# Mutating a nanobody against a nuclear transport factor 2 family protein

A tryptophan on a β-strand stands out in this site, amid aromatic side chains and methionines flanked by acidic loops. It belongs to the target, a nuclear transport factor 2 family protein from Gammaproteobacteria.

Target sequence: MKSGMFEPTKEQQQEIYDWFAKYDELTKAFKFEAMADRGLFPMYVITDDSTGNGVTRTWSRNDFITSMKSAMENTPEDIEYNMTRTPYMINANVAIVLTEWRPQKDSDEGALKYADVLLKENGDWRFQTMIQGGWGDFL

Starting nanobody: QVQLQESGGGLVQPGGSLRLSCAASGFTFSRRAMRWYRQAPGEEREFVAFIDSSGSTTNYADSVKGRFTISRDNGKNTLYLQMNSLKPEDTAVYFCVAEGLQPFFSWGQGTQVTVSS

Predicted complex (target, then binder):
């Protein structure tokens, strides 16, 4: 059996895990400017709306910061984030990363998932697209 | 401006029942999955129950399965938690939680449930 598909090394995968670990620390600390530094703008948002239709938007840097600030207003600082990330690397410079978020460690009860598209730009990974359900109410 | 307002908490004896309500506004309630969480004094917030946007899929923490029922009325923009066979360990502030922009969820202010003889 032979495949022409890109096979990432453990080091390439670890680079993405480490990148997200740093990003997660920024989100826990509500460091919105630093979070935005991790993005490419215009950033693409793929989601759906209340009519059940897919929605695509672009965010400026300011749109991203404003949206994240608004979303965090009622988020407690002591929330446990149990997240598992699975990178699907297209090649060394382009990845789709699935995140599984669980309210309880070791249980799928109440869990959800979302995805992000990352690109390397000048050697640094950046969010290019954020993919989540139900964001149409925030756009 | 998502707004979530819980009500229906109170003091109840062990074995009793309560029904919590959460009035939602500022977003399209029928398209958003909802959760109940609770927090006992000195403890971290813990997951209680989940319901998807249509009400067809529900999940529960093991500690409440068979005793609690989550439901929603999308016509009234209201989330419910029916709590039966209440135990002292169910004593907590109960929070209504709406899915939002990851990693952020929208939380209500909470309603106190006290189970005491």
């Amino acid at each position: 059996m032979k495949s022409g598909m890109f096979e990432p090394t453990k080091e390439q995968q670890q680079e993405i895990y480490d990148w997200f670990a740093k990003y997660d620390e920024l989100t826990k600390a509500f460091k919105f400017e630093a979070m935005a530094d991790r993005g490419l703008f215009p950033m693409y948002v793929i989601t759906d709306d209340s009519t059940g239709n897919g929605v695509t938007r672009t965010w400026s840097r300011n749109d991203f910061i404003t949206s994240m600030k608004s979303a965090m207003e009622n988020t407690p600082e002591d929330i446990e984030y149990n997240m598992t990330r699975t990178p699907y690397m297209i090649n060394a410079n382009v990845a789709i990363v699935l995140t599984e978020w669980r309210p309880q460690k070791d249980s799928d009860e109440g869990a959800l998932k979302y995805a992000d598209v990352l690109l390397k730009e000048n050697g640094d990974w950046r969010f290019q697209t954020m993919i989540q359900g139900g964001w149409g109410d925030f756009l | 401006q998502v707004q979530l307002q819980e009500s229906g908490g109170g003091l109840v004896q062990p074995g009793g029942s309560l029904r919590l309500s959460c009035a939602a506004s500022g977003f399209t309630f029928s398209r958003r999955a909802m959760r109940w969480y609770r927090q006992a004094p000195g403890e971290e917030r813990e997951f209680v129950a989940f319901i998807d946007s249509s009400g067809s899929t529900t999940n529960y923490a093991d500690s409440v399965k068979g005793r609690f029922t989550i439901s929603r009325d999308n016509g009234k923009n209201t989330l419910y938690l029916q709590m039966n066979s209440l135990k002292p360990e169910d004593t907590a502030v109960y929070f209504c939680v709406a899915e939002g922009l990851q990693p952020f969820f929208s939380w209500g202010q909470g309603t106190q449930v006290t189970v005491s003889s």

All structures and outcomes here are unverified predictions from a structural model. Numbering is sequential along each chain, rather than following an antibody scheme. Every mutation was in the nanobody, and each variant was compared with the template, the best design up to that point.

## 1. Gln102→Arg and Pro103→Ile

In CDR3, Gln102 lay against target Leu112, Tyr114 and Gln132, and Pro103 against target Thr27 and Tyr81. The verdict: probably a better binder, and the new template.

Arg102 formed a salt bridge with target Asp116 and a hydrogen bond to the Ala115 backbone, while Ile103 met target Tyr81 and Trp101. Charge pairing and hydrophobic packing may both have helped.

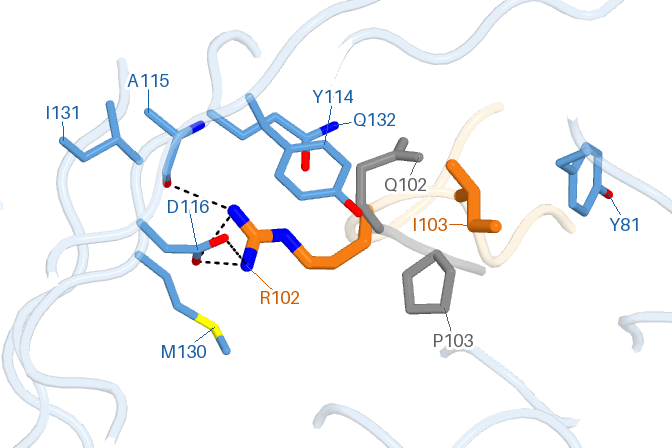
Gln102→Arg and Pro103→Ile near target Tyr81, Tyr114 and Asp116, with old side chains gray, new ones orange and target residues blue. These views use one predicted model apiece and draw its polar contacts as dashes; the text goes by what most predictions agree on, which may be fewer bonds.

## 2. Arg102→Met and Phe105→Met

Arg102 paired with target Asp116, and CDR3's Phe105 rested on target Trp101 and Leu112. Relative to the template, these mutations seemed to disfavor complex formation.

Met102 kept the packing against target Tyr114 and Met130 but lacked the salt bridge, and Met105 lost Leu112. Either loss could have mattered.

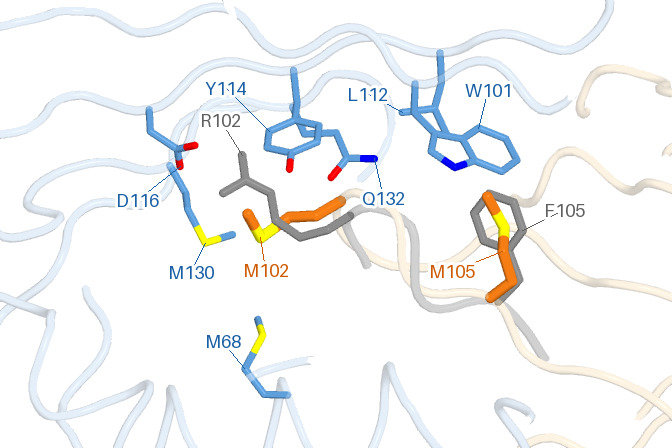
Arg102→Met and Phe105→Met with target Trp101, Leu112 and Asp116.

## 3. Arg102→Pro and Phe105→Ser

Both original residues also made backbone hydrogen bonds, to target Gln132 and Thr75 respectively. This mutant was expected to bind far less avidly than the template.

The model found no reliable placement for it. Proline lacks both charge and a backbone NH, and serine offers little nonpolar surface, so two anchors may have gone together.

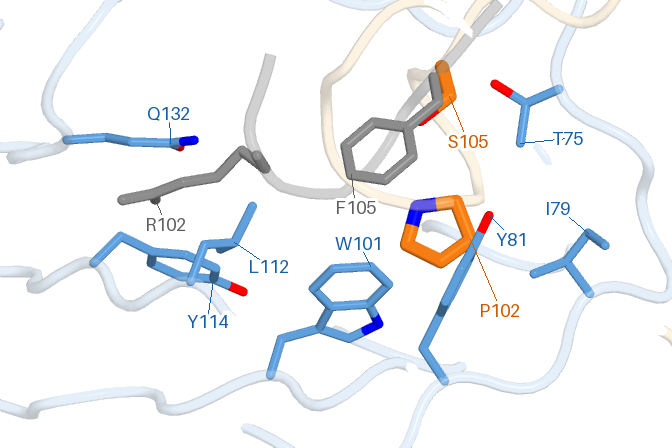
Arg102→Pro and Phe105→Ser, overlaid on the template's pose, near target Trp101, Tyr114 and Gln132.

## 4. Arg31→Leu and Ser53→Thr

CDR1's Arg31 touched target Ser50 and formed a salt bridge with Asp137, while CDR2's Ser53 had no stable partner. Here the mutations raised predicted binding and were carried forward.

Leu31 settled against target Asp49, Ser50 and Gly134, and Thr53 remained free. The packing may have outweighed an exposed salt bridge, though neither mutation was tried alone.

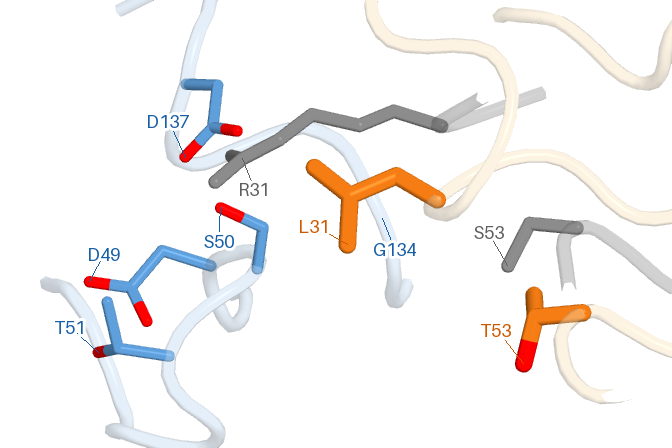
Arg31→Leu and Ser53→Thr with target Asp49, Ser50, Gly134 and Asp137.

## 5. Leu31→Asp and Leu101→Ile

Leu31 sat by target Ser50, and CDR3's Leu101 among target Trp59, Ser67, Met68, Ala71 and Trp135. The call: probably a neutral change, so the template stayed.

Asp31 hydrogen-bonded to the target Ser50 backbone but approached the like-charged Asp137. Ile101 traded target Trp59 for Phe138. Gains and losses plausibly canceled.

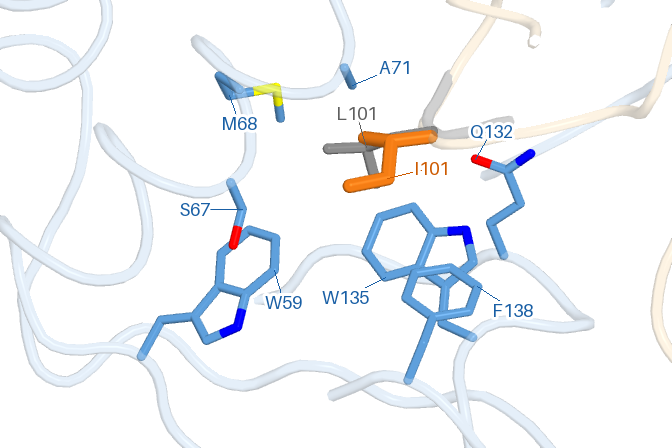
Leu101→Ile among target Trp59, Ala71, Trp135 and Phe138.

## 6. Thr28→Asn and Phe29→Ser

In CDR1, Thr28 hydrogen-bonded to target Asp137, and Phe29 had no lasting contact. Compared with the template, the pair seemed to favor complex formation, and this variant replaced it.

Neither new residue engaged the target, so their contacts do not explain the gain. The effect may have been indirect, since Leu101 picked up target Phe138 and Phe104 picked up target Tyr81.

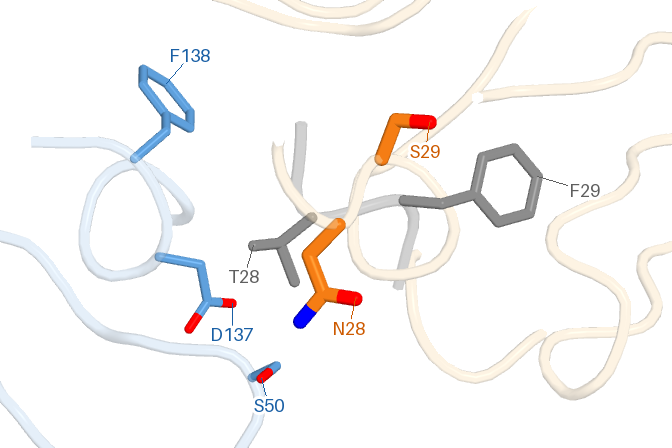
Thr28→Asn and Phe29→Ser near target Ser50, Asp137 and Phe138.

## 7. Arg35→Asn and Phe104→Val

CDR1's Arg35 hydrogen-bonded to the target Gly110 backbone, and CDR3's Phe104 nestled against target Ala71, Met72, Thr75 and Tyr81. The mutant was predicted to bind less avidly than the template.

Asn35 lost contact, and Val104 retained only Ala71 and Met72. Both side chains were probably too short.

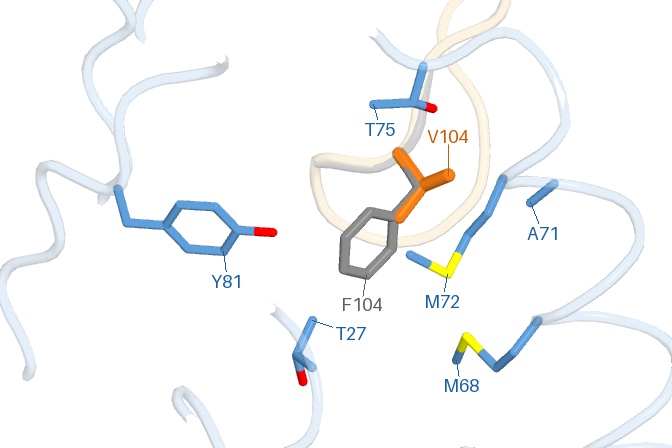
Phe104→Val with target Ala71, Met72, Thr75 and Tyr81.

## 8. Phe50→Val and Phe104→Val

CDR2's Phe50 covered target Gly110, and Phe104 occupied the pocket beside target Met72. Here the mutations lowered computed binding.

Val50 fell out of contact, and Val104 again missed target Thr75 and Tyr81. The repeat suggests valine underfilled the pocket, although both times a second mutation also cost contacts.

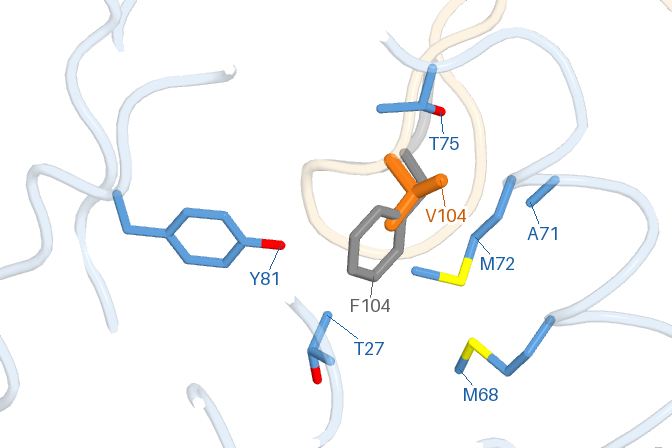
Phe104→Val beside target Met72, Thr75 and Tyr81.

## 9. Arg32→Val and Arg102→Gln

CDR1's Arg32 leaned on target Phe138, and Arg102 paired with target Asp116. The assessment: probably a much worse binder.

Val32 still touched Phe138, while Gln102 offered Asp116 only a neutral hydrogen bond. That weaker pairing is the likelier culprit, and Phe104 also slipped off target Thr75 and Tyr81.

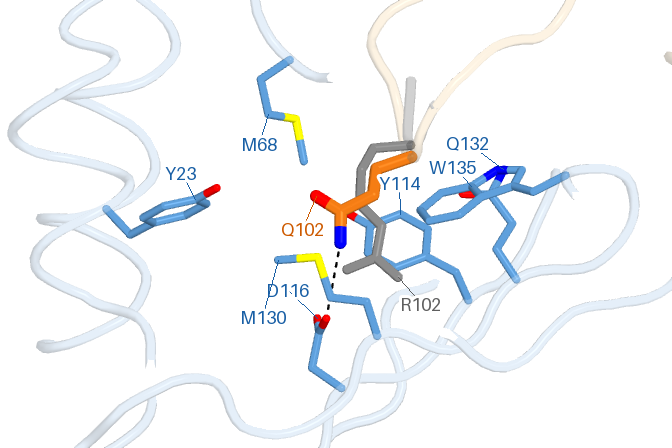
Arg102→Gln with target Tyr114, Asp116 and Trp135.

## 10. Asn59→Met and Leu101→Pro

CDR2's Asn59 contacted target Glu109 and the Gly110 backbone, and Leu101 touched target Ser67, Ala71, Trp135 and Phe138. Relative to the template, these mutations seemed to leave complex formation unaffected, and they were not kept.

Met59 disengaged, suggesting that Asn59's contacts were dispensable. Pro101 lost only Ser67, so a compact nonpolar residue apparently sufficed.

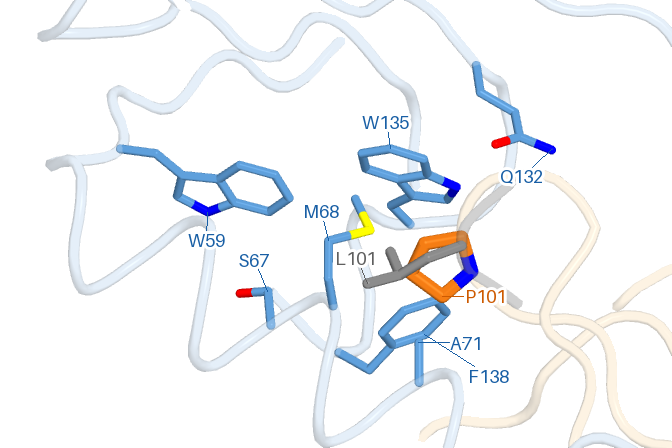
Leu101→Pro against target Ala71, Trp135 and Phe138.

## 11. Arg32→Pro and Asn59→Lys

Arg32 touched target Phe138, and Asn59 the target's Glu109 loop. This mutant was expected to bind about as well as the template, which stayed.

Pro32 preserved the Phe138 contact, hinting that position 32 needed no positive charge. Lys59 found no steady partner despite the nearby glutamate.

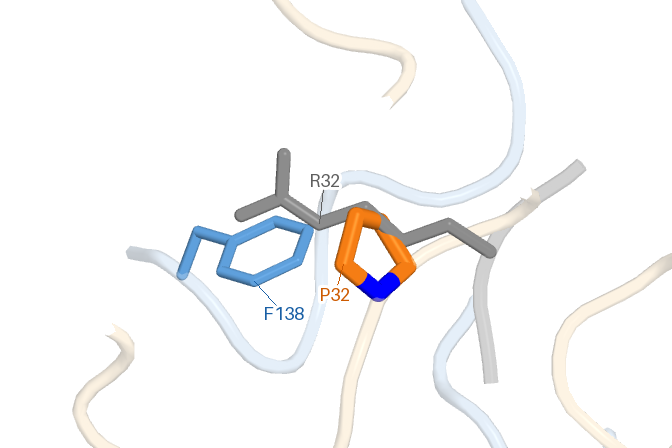
Arg32→Pro beside target Phe138.

## 12. Ile103→Ala and Phe105→Met

Ile103 fitted against target Tyr81, Met83 and Trp101, and Phe105 against target Trp101 and Leu112. Here the mutations lowered predicted binding.

Both new side chains packed only on Trp101, probably leaving gaps in the hydrophobic surface around it.

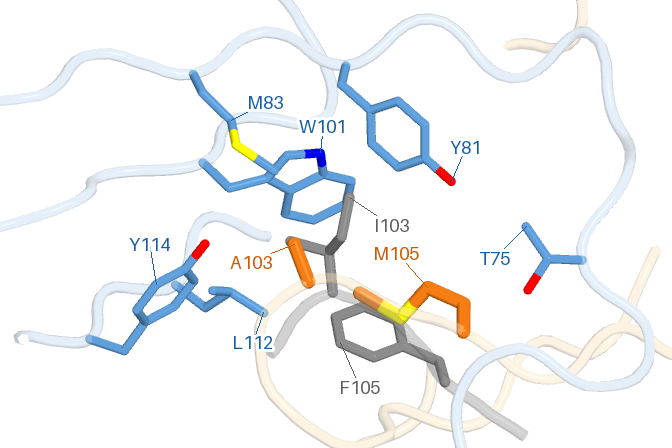
Ile103→Ala and Phe105→Met with target Tyr81, Met83, Trp101 and Leu112.

## 13. Phe27→Trp and Phe104→Pro

CDR1's Phe27 had no consistent contact, while Phe104 spanned target Ala71, Met72, Thr75 and Tyr81. The verdict: probably a worse binder.

Trp27 stayed uninvolved, and Pro104 kept only Met72 and Thr75. Like valine, proline was likely too small, and it may also have constrained the loop.

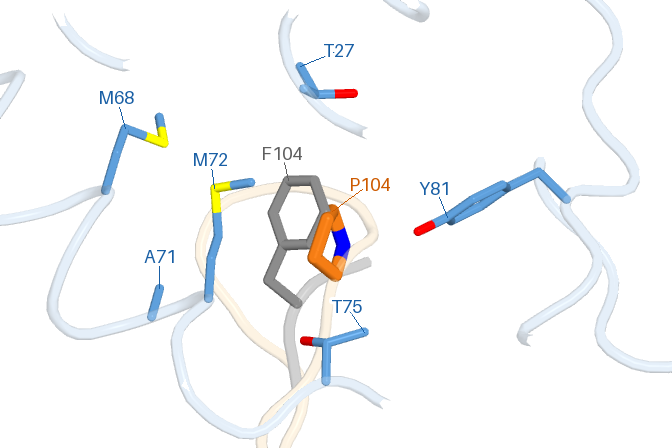
Phe104→Pro among target Ala71, Met72, Thr75 and Tyr81.

## 14. Leu31→Gln and Phe105→Ile

Leu31 by now only grazed target Ser50 and Asp137, while Phe105 lay on target Trp101 and Leu112. Against the template, the pair seemed to strongly disfavor complex formation.

Neither replacement held a contact, and the nanobody shifted position. Since position 31 tolerated aspartate earlier, the likelier cause was β-branched isoleucine fitting poorly in place of a flat ring.

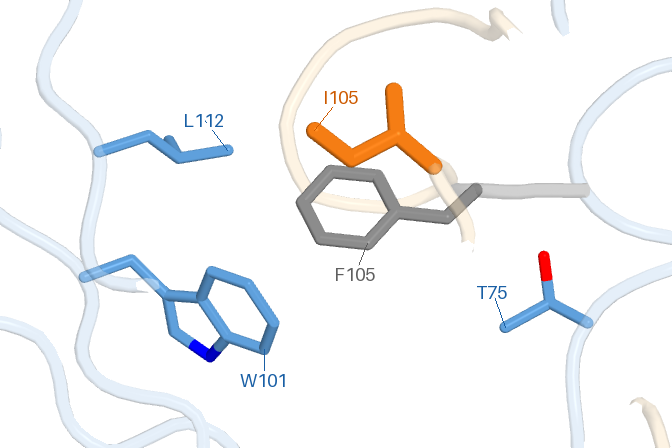
Phe105→Ile near target Thr75, Trp101 and Leu112.

## 15. Arg32→Asp and Arg102→Leu

Arg32 met target Phe138, and Arg102 reached past target Tyr114 to Asp116. The mutant was predicted to bind far less avidly than the template.

Asp32 merely brushed target Gly133 and Gly134. Leu102 packed on target Met68, Tyr114 and Trp135, but this apparently could not replace the salt bridge. CDR3's Gly100 also lost its backbone hydrogen bonds to the target.

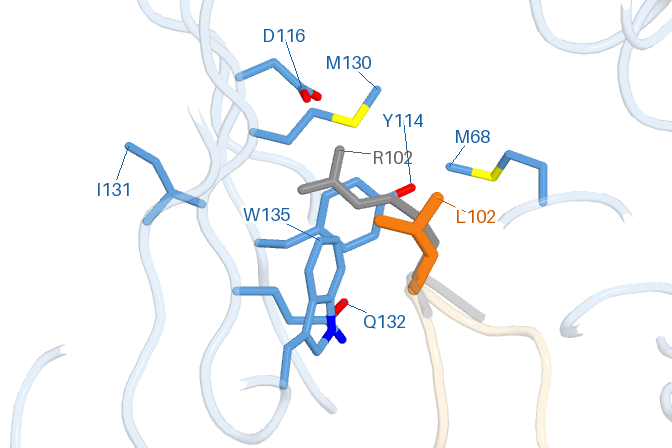
Arg102→Leu with target Met68, Tyr114, Asp116 and Trp135.

## 16. Leu31→Phe and Phe104→Leu

Leu31 skimmed target Ser50 and Asp137, and Phe104 sat between target Met72 and Tyr81. Here the mutations kept computed binding steady, and the template was retained.

Phe31 packed on Ser50 and Asp137, while Leu104 contacted target Thr27, Phe30, Met68 and Met72. Leucine seemed large enough to find an alternative fit.

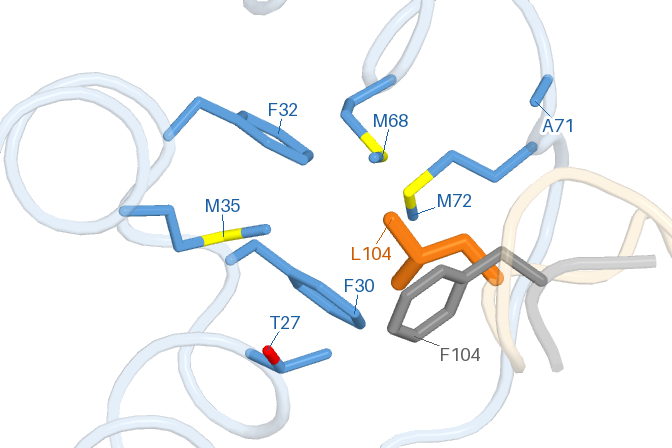
Phe104→Leu among target Thr27, Phe30, Met68 and Met72.

## What this target wants

Variant 6 was the best overall, predicted to bind far better than the start, with a confidently modelled interface. It carried Thr28→Asn, Phe29→Ser, Arg31→Leu, Ser53→Thr, Gln102→Arg and Pro103→Ile.

Final nanobody: QVQLQESGGGLVQPGGSLRLSCAASGFNSSLRAMRWYRQAPGEEREFVAFIDTSGSTTNYADSVKGRFTISRDNGKNTLYLQMNSLKPEDTAVYFCVAEGLRIFFSWGQGTQVTVSS

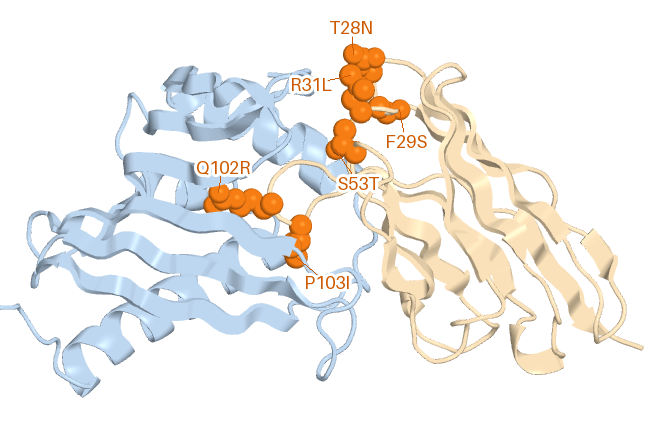
The final complex, with the target pale blue, the nanobody pale orange and side chains that differ from the start as orange spheres.

Mutations always came in pairs, so preferences at single positions are inferences. The predictions favor an interface carried by CDR3: arginine at 102 to pair with target Asp116, isoleucine at 103 against target Tyr81, Met83 and Trp101, a large hydrophobe (phenylalanine or leucine) at 104 beside target Met72, and phenylalanine at 105 over target Trp101 and Leu112.

Nanobody position 101 accepted several nonpolar residues, and positions 31, 32 and 59 tolerated some variety. Arg35 and Phe50, facing target Gly110, look safer left alone. Above all, the predictions argue against removing the charge at 102, putting small side chains at 103 or 104, or giving up the ring at 105.